Side-chain changes in a nanobody against a DUF503 protein

The target was a DUF503 domain-containing protein from Aerococcus.

Target sequence: MYVLAFELTCRLSGIQSLKDKRRLIKSIIQRCQRNYGVSAAEIAHLDDHHFMSLGFALVSNTYSKTRNRLLQLKEEVEMTYPIEIVACDWYEGV

Starting nanobody, numbered sequentially along the chain: QVQLQESGGGLVQPGGSLRLSCAASGFNGIVLSLSWVRQAPGEGREWVSAIPLEEGIPYYADSVKGRFTIARDNVKNTLYLLMDSLKSDDTAVYYCARGVYDPSRRRFKRIWGQGTQVTVSS

Predicted structure:
Amino acid sequence: MYVLAFELTCRLSGIQSLKDKRRLIKSIIQRCQRNYGVSAAEIAHLDDHHFMSLGFALVSNTYSKTRNRLLQLKEEVEMTYPIEIVACDWYEGV
Amino acid sequence: QVQLQESGGGLVQPGGSLRLSCAASGFNGIVLSLSWVRQAPGEGREWVSAIPLEEGIPYYADSVKGRFTIARDNVKNTLYLLMDSLKSDDTAVYYCARGVYDPSRRRFKRIWGQGTQVTVSS
């Protein structure tokens, strides 16, 4: 069994309030859950509207497909939303 | 294959206004977002404004909020940037961009226009 996750740390430009940030995060999480079947949450920078950290995880028996699926998720988020991904940290569980 | 062409740039005095246009031609793929990005001489690209099409709500960089307005005309397939109260710091090449998904190649990509120069002389 593989548990594969990554944390995307993003710089936010043009987000003026935590309310607007939370709306953006909700949209990203719901889209990723719908399109990729991930577990997802905001992990860090909760009180900072200039940054966010989002965690995404999948359980699978196929490591390479799971990694590729998470990389596809990362690309989709970059192309859909006005964010800059400044770090991508991977986590693997057994 | 989509191509983007910006227009409406030029020389303007501080406090002036300009309207940039971005005409799109050729359509393959699913459009995910529409945006304006600028690049001042010797600097990296700075995003200016965007519309994620999932939401349809415009976002603006802090440096332009209240002065710039992004708008689109779906009939003409044209994206606009209305720039008011221009400052010397707004001098840059302005690019329109699209985030797209190409279903035939199963790939996400960003498509860029060629840029239009905006110069605000003091």

All structures here were computed, and every effect on binding is a prediction, not a measurement.

1. The first step combined Leu32Tyr in the binder's CDR1 with Ile57Val in CDR2. Leu32 had rested against target Met79 and Thr80, and Ile57 against target Arg23. The predicted effect was strongly negative. No reliable binding pose emerged; tyrosine may have been too bulky, though the shorter valine could also have contributed.

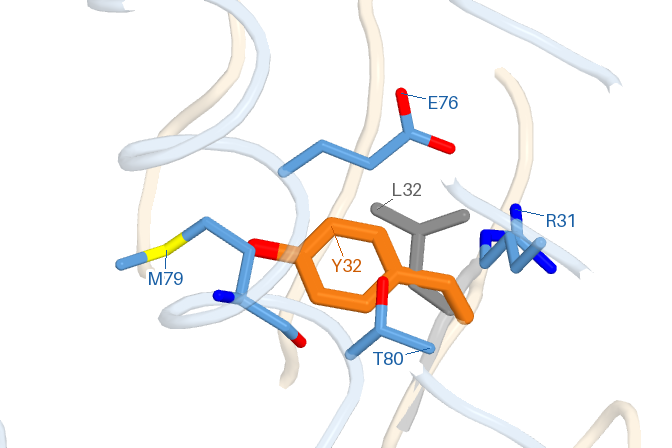
Leu32Tyr overlaid on the earlier pose, with the old side chain gray, the new one orange, and target residues including Met79 and Thr80 blue. In every panel, a dashed line is a polar contact in that particular model; some don't hold up in repeat predictions, and the text doesn't count them.

2. Leu32Trp came with Phe108Met in CDR3, where the phenylalanine had lain against target Glu75, Glu76 and Met79. Again the predicted effect was strongly negative. The binder could not be placed with confidence, consistent with limited room at position 32, although neither aromatic replacement was tested alone.

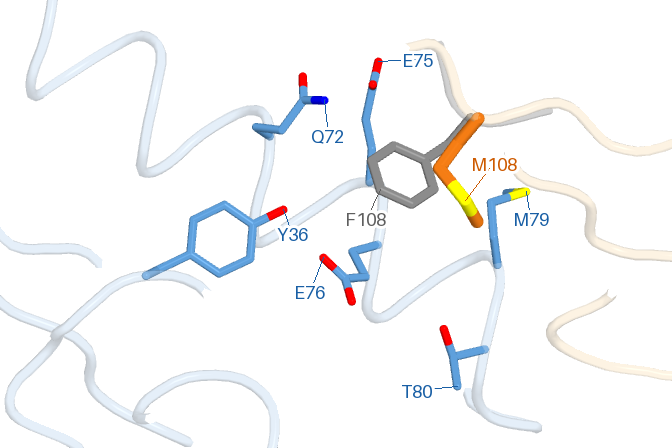
Phe108Met overlaid on the earlier pose, near target Glu75, Glu76 and Met79.

3. Phe108Tyr was paired with Arg110Phe, replacing an arginine that touched target Met79 and hydrogen-bonded to the Glu78 backbone. This step had a negative predicted effect. Tyr108 formed hydrogen bonds to target Tyr36 and Glu76 but left Met79, while Phe110 kept only the Met79 contact. The new bonds apparently did not repay those losses.

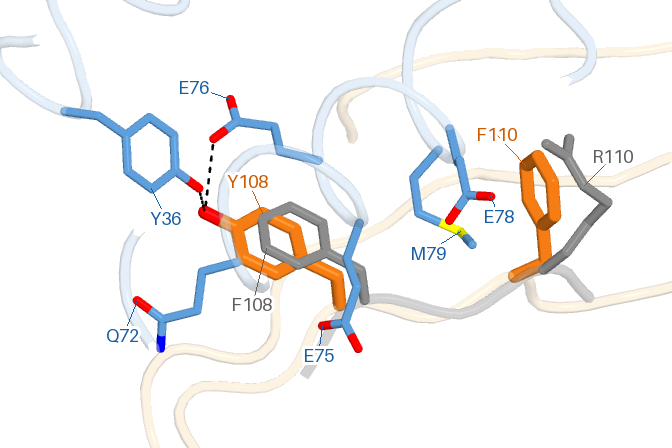
Phe108Tyr and Arg110Phe with target Tyr36, Glu76, Glu78 and Met79.

4. Ile57Leu altered the contact with target Arg23, and Arg106Lys replaced a CDR3 residue that grazed target Gln72. The predicted effect was roughly neutral, and neither was kept. Leu57 only brushed Arg23 and Lys106 had no stable partner, but new Arg23 contacts from binder Pro58 and Tyr59 may have compensated.

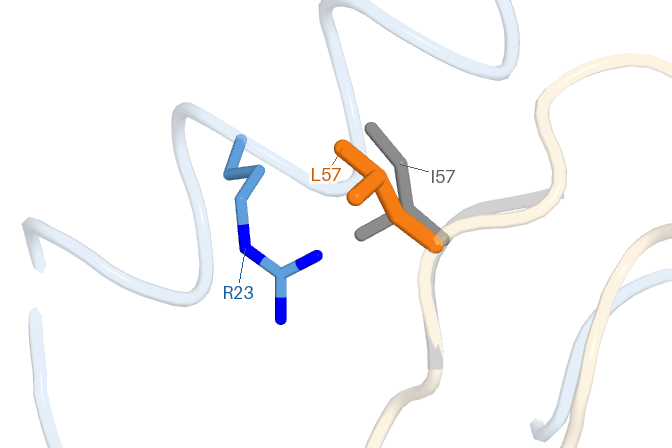
Ile57Leu beside target Arg23, with the old binder overlaid on the new pose.

5. Lys109Ile alone changed a CDR3 residue at the edge of target Met79. The predicted effect was positive, making this the best design so far. Ile109 hardly touched Met79 either, but binder Pro58 and Tyr59 gained contacts with target Arg23, and binder Asp62 bonded to the target's Gln16 backbone. The benefit was probably indirect, perhaps through the shape of CDR3.

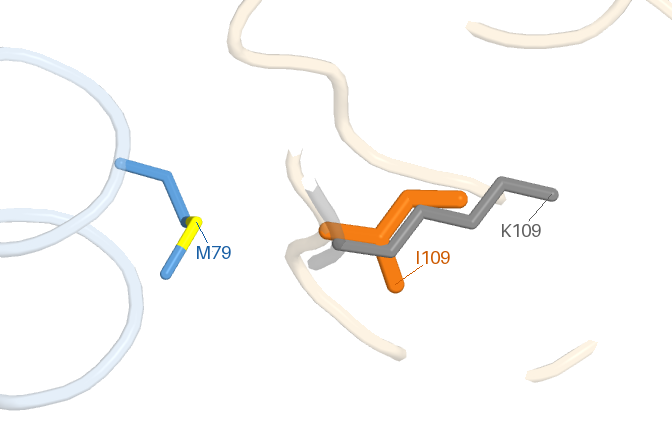
Lys109Ile beside target Met79.

6. With Ile109 carried forward, Pro58Glu and Gly99Leu were tried. The Pro58 backbone had bonded to target Arg23, and Gly99 in CDR3 had skimmed target Met79. The predicted effect was strongly negative, and the model gave no dependable pose. Leucine may have crowded a space suited to glycine, but the glutamate's role could not be separated.

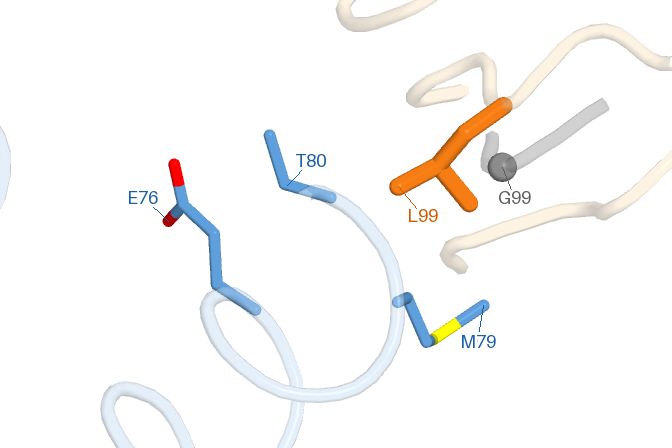
Gly99Leu near target Glu76, Met79 and Thr80.

7. Next came Tyr59Trp and Arg107Lys. Tyr59 had contacted target Arg23, Leu24 and Pro82, while Arg107 formed a salt bridge with target Glu75. Together they had a negative predicted effect. Trp59 reached target Ile15 and Asp20, but Lys107 lost hold of Glu75, as did the binder's Phe108 backbone. A looser CDR3 plausibly outweighed the added packing.

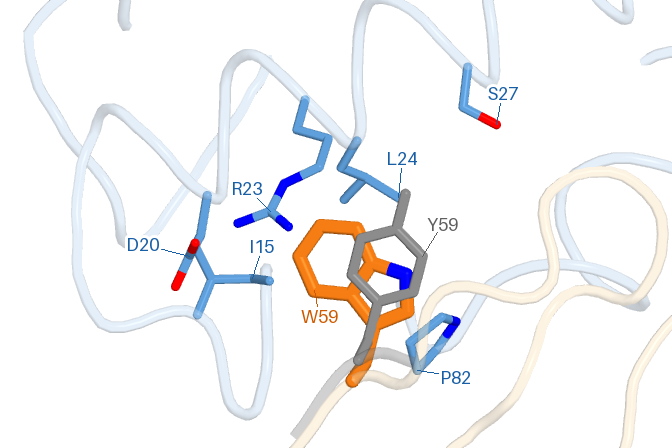
Tyr59Trp among target Ile15, Asp20, Arg23, Leu24 and Pro82.

8. Ser33Ile accompanied Tyr101Asn. Ser33 in CDR1 had bonded to the target's Met79 backbone and touched Thr80, whereas Tyr101 scarcely reached target Gln72. The predicted effect was strongly negative. No trustworthy pose remained, possibly because isoleucine put a branched hydrocarbon where a small hydroxyl had fitted.

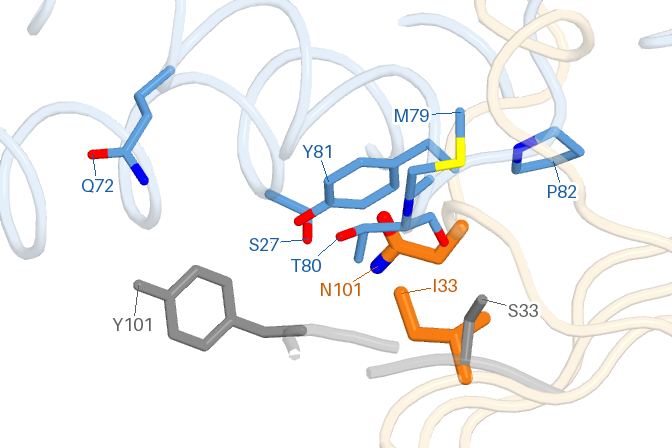
Ser33Ile and Tyr101Asn overlaid on the earlier pose, near target Gln72, Met79 and Thr80.

9. Ile57Leu returned with Pro58Ile; both old residues had contacted target Arg23. The predicted effect was positive, and both mutations joined Ile109 in the best design so far. Leu57 now lay against target Arg23 and Leu24, while Ile58 made no lasting contact. Binder Leu53 and Glu55 gained contacts at the target's Arg31 and Arg34 pair as binder Glu54 lost its salt bridges there. Since Leu57 had brought no net gain in step 4, replacing the rigid proline may have let CDR2 settle differently.

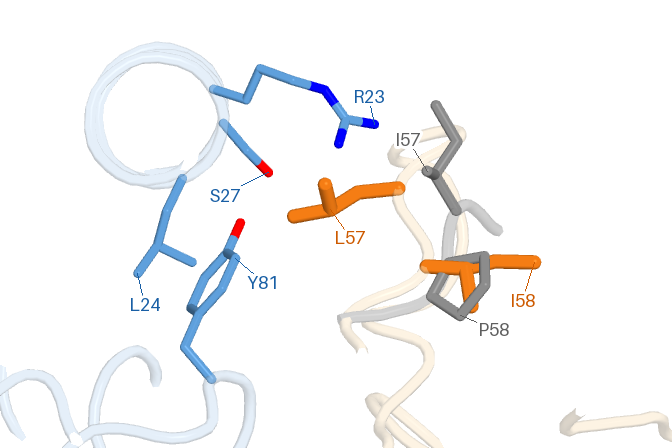
Ile57Leu and Pro58Ile near target Arg23 and Leu24.

10. Phe108Tyr was combined with Arg110Lys. Phe108 had covered target Gln72, Glu75, Glu76 and Met79, and Arg110 had bonded to the Glu78 and Met79 backbones. A strongly negative predicted effect followed. Tyr108 again bonded to target Tyr36 and Glu76, but Lys110 lost both backbone bonds, and binder Arg106 and Arg107 shed contacts. The pair seemingly disturbed how CDR3 sat on this helix.

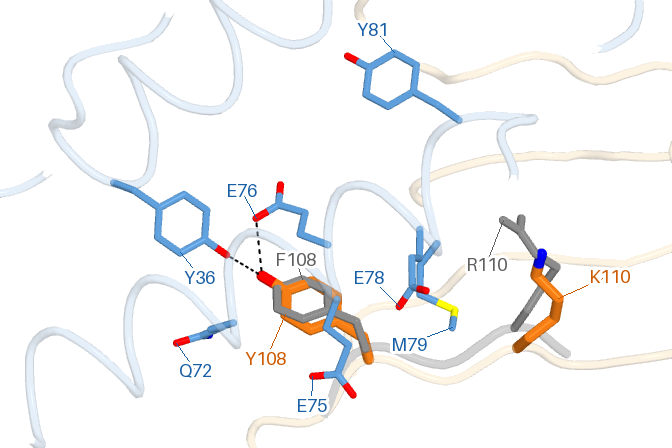
Phe108Tyr and Arg110Lys with target Tyr36, Glu76, Glu78 and Met79.

11. Leu57Val and Phe108Met changed the residues covering target Arg23 and Leu24 and the Met79 helix, respectively. Their predicted effect was strongly negative. Val57 no longer reached Leu24, whereas Met108 kept the phenylalanine's partners. Valine's shorter reach, the missing flat ring or both could have been responsible.

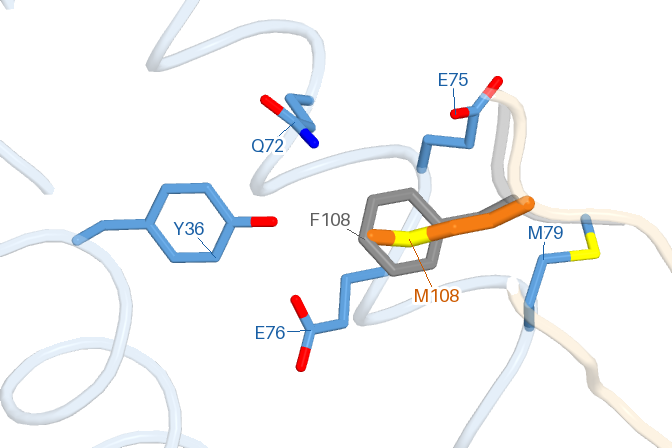
Phe108Met against target Gln72, Glu75, Glu76 and Met79.

12. Glu55Arg replaced a residue bonded to target Ser27, Arg31 and Arg34, and Phe108Lys replaced the ring on the Met79 helix. The predicted effect was strongly negative, with no convincing pose. Arg55 was probably repelled by the target arginines, and lysine may have been a poor substitute for a hydrophobic ring, even near glutamates.

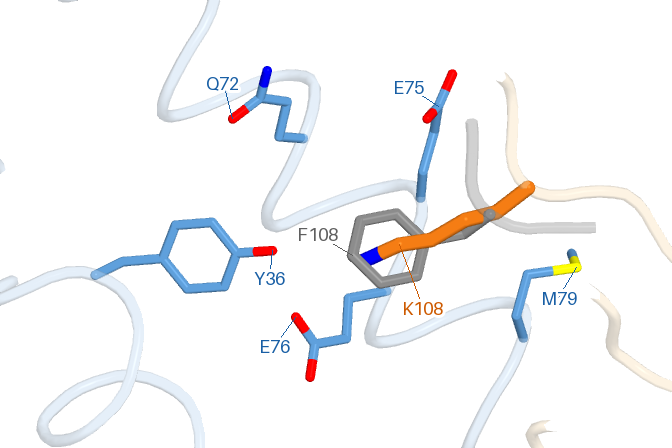
Phe108Lys near target Glu75, Glu76 and Met79.

13. Ile109Arg and Arg110Met altered two neighbors beside target Met79, one grazing it and the other bonding to its backbone. Here the predicted effect was strongly negative. Arg109 stayed marginal, and Met110 touched Met79 without hydrogen bonds. Binder residues 106 to 108 also lost contacts, suggesting that the loop as a whole had loosened.

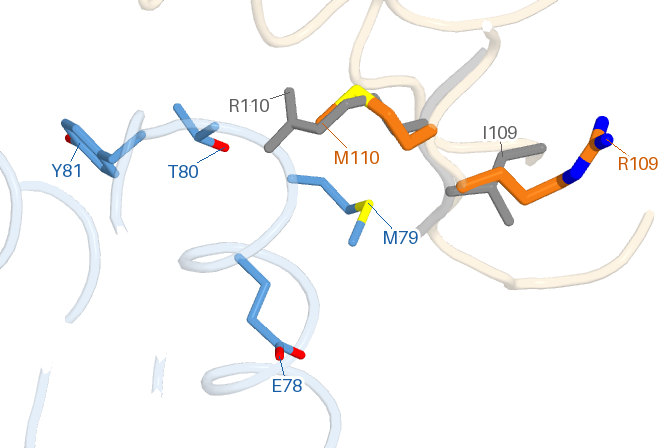
Ile109Arg and Arg110Met near target Glu78 and Met79.

14. This step joined Leu53Glu and Tyr59Met. The Leu53 backbone had bonded to target Arg31; Tyr59 had bonded to the target's Ser13 backbone and touched Ile15 and Pro82. The predicted effect was negative. Met59 sat against Leu24 and Pro82, while Glu53 hardly reached Arg31, which passed from binder Glu55 to Glu54. A third consecutive glutamate may merely have competed for the same arginines.

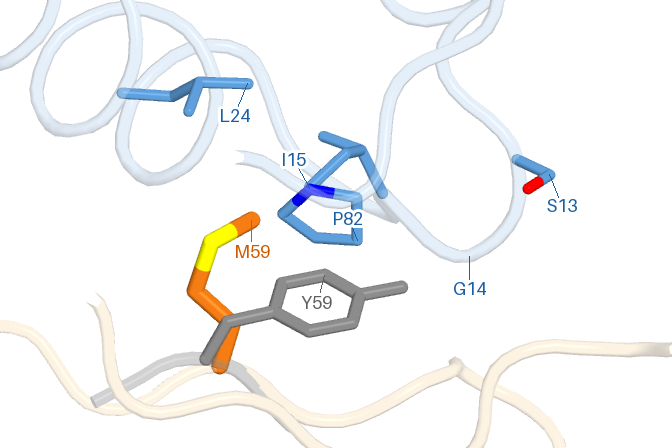
Tyr59Met among target Ser13, Ile15, Leu24 and Pro82.

15. Ser33Met and Leu57Ile changed the serine bonded to the target's Met79 backbone and the leucine on target Arg23 and Leu24. The pair's predicted effect was negative. Met33 spread across target Thr80, Tyr81 and Pro82 without that bond, and Ile57 lost Leu24. Binder Pro52 also left Tyr81, perhaps displaced by the larger methionine.

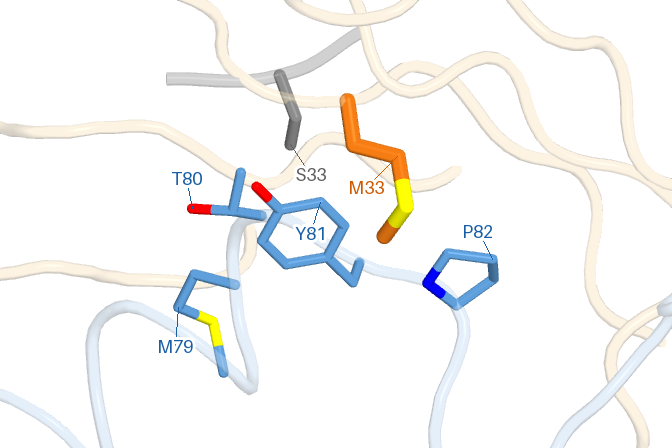
Ser33Met beside target Met79, Thr80, Tyr81 and Pro82.

16. Tyr59Ile and Arg110Lys replaced two residues bonded to the target backbone, the first at Ser13 and the second at Glu78 and Met79. The predicted effect was about neutral, and neither was kept. Ile59 touched only target Pro82, and Lys110 only Met79. These thinner contacts did not explain the result, but lysine's tolerance here hinted that Tyr108 had contributed to the loss in step 10.

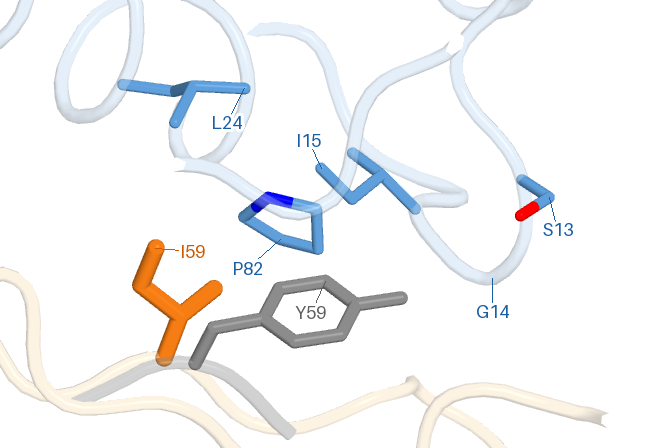
Tyr59Ile near target Ser13, Ile15 and Pro82.

17. Leu53Glu was tried with Glu55Tyr. Both old residues had bonded to target Arg31, and Glu55 also to Ser27 and Arg34. The predicted effect was strongly negative. Neither replacement held a stable contact. Although binder Glu54 took over the salt bridges, it apparently could not make up for the lost interactions.

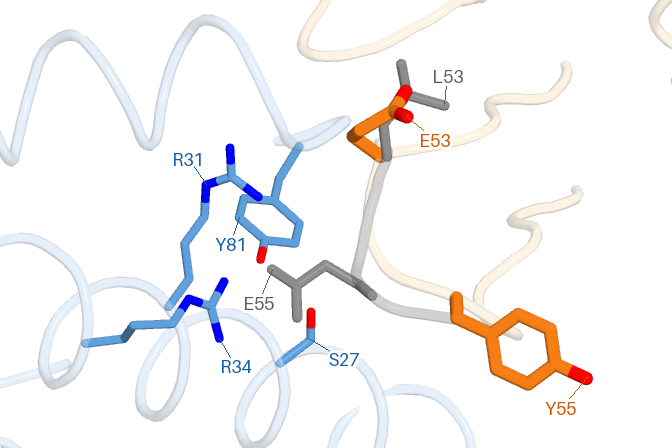
Leu53Glu and Glu55Tyr near target Ser27, Arg31 and Arg34.

18. Pro52Ile and Tyr59Leu changed a proline resting on target Tyr81 and the tyrosine contacting target Ser13, Ile15 and Pro82. The predicted effect was positive, and both were kept. Ile52 covered target Thr80 and Tyr81, Leu59 nestled against target Ile15, Asp20 and Leu24, and the binder's Ile58 backbone bonded to target Arg23. Better hydrophobic fit probably outweighed several lost hydrogen bonds, though neither mutation could be credited alone.

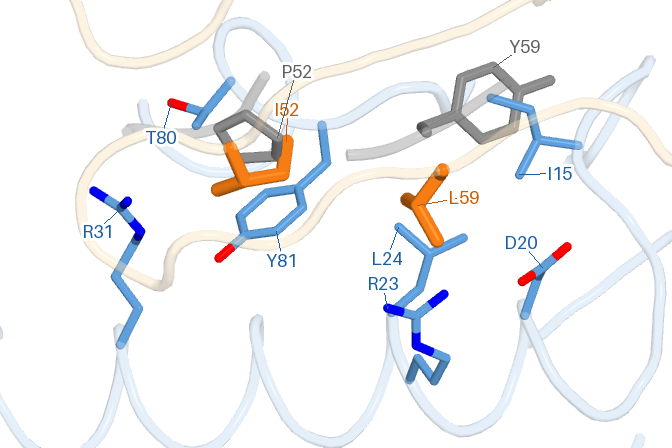
Pro52Ile and Tyr59Leu with target Ile15, Asp20, Leu24, Thr80 and Tyr81.

The best design overall came from step 18 and carried Pro52Ile, Ile57Leu, Pro58Ile, Tyr59Leu and Lys109Ile. Relative to the start, their combined predicted effect was strongly positive.

Final sequence: QVQLQESGGGLVQPGGSLRLSCAASGFNGIVLSLSWVRQAPGEGREWVSAIILEEGLILYADSVKGRFTIARDNVKNTLYLLMDSLKSDDTAVYYCARGVYDPSRRRFIRIWGQGTQVTVSS

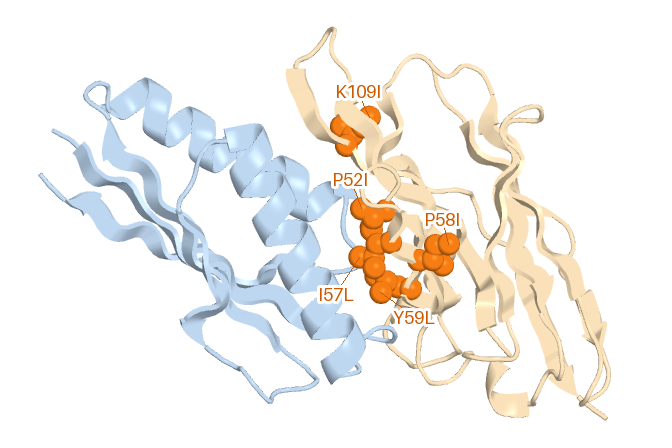
The final complex, with the target pale blue, the binder pale orange and side chains that differ from the start as orange spheres.

Against this target, the predictions favor a binder whose CDR3 grips the Met79 helix, with Arg107 pairing with target Glu75, Phe108 lying on the helix and Arg110 bonding to its backbone. Isoleucine is preferred to lysine at binder position 109, despite little direct contact. In CDR2, they favor aliphatic side chains at 52, 57, 58 and 59, with glutamates at 54 and 55 facing target Arg31 and Arg34. Binder Leu32 and a small, polar Ser33 meet target Thr80, while framework Trp47 covers target Ile15 and Pro82.

The predictions argue against added bulk at binder positions 32, 33 and 99, another acid at 53, loss of the acid at 55, valine at 57, substitutes for Phe108 and nonpolar residues at 110. Each warning rests on paired mutations, so the blame on any single residue remains an inference.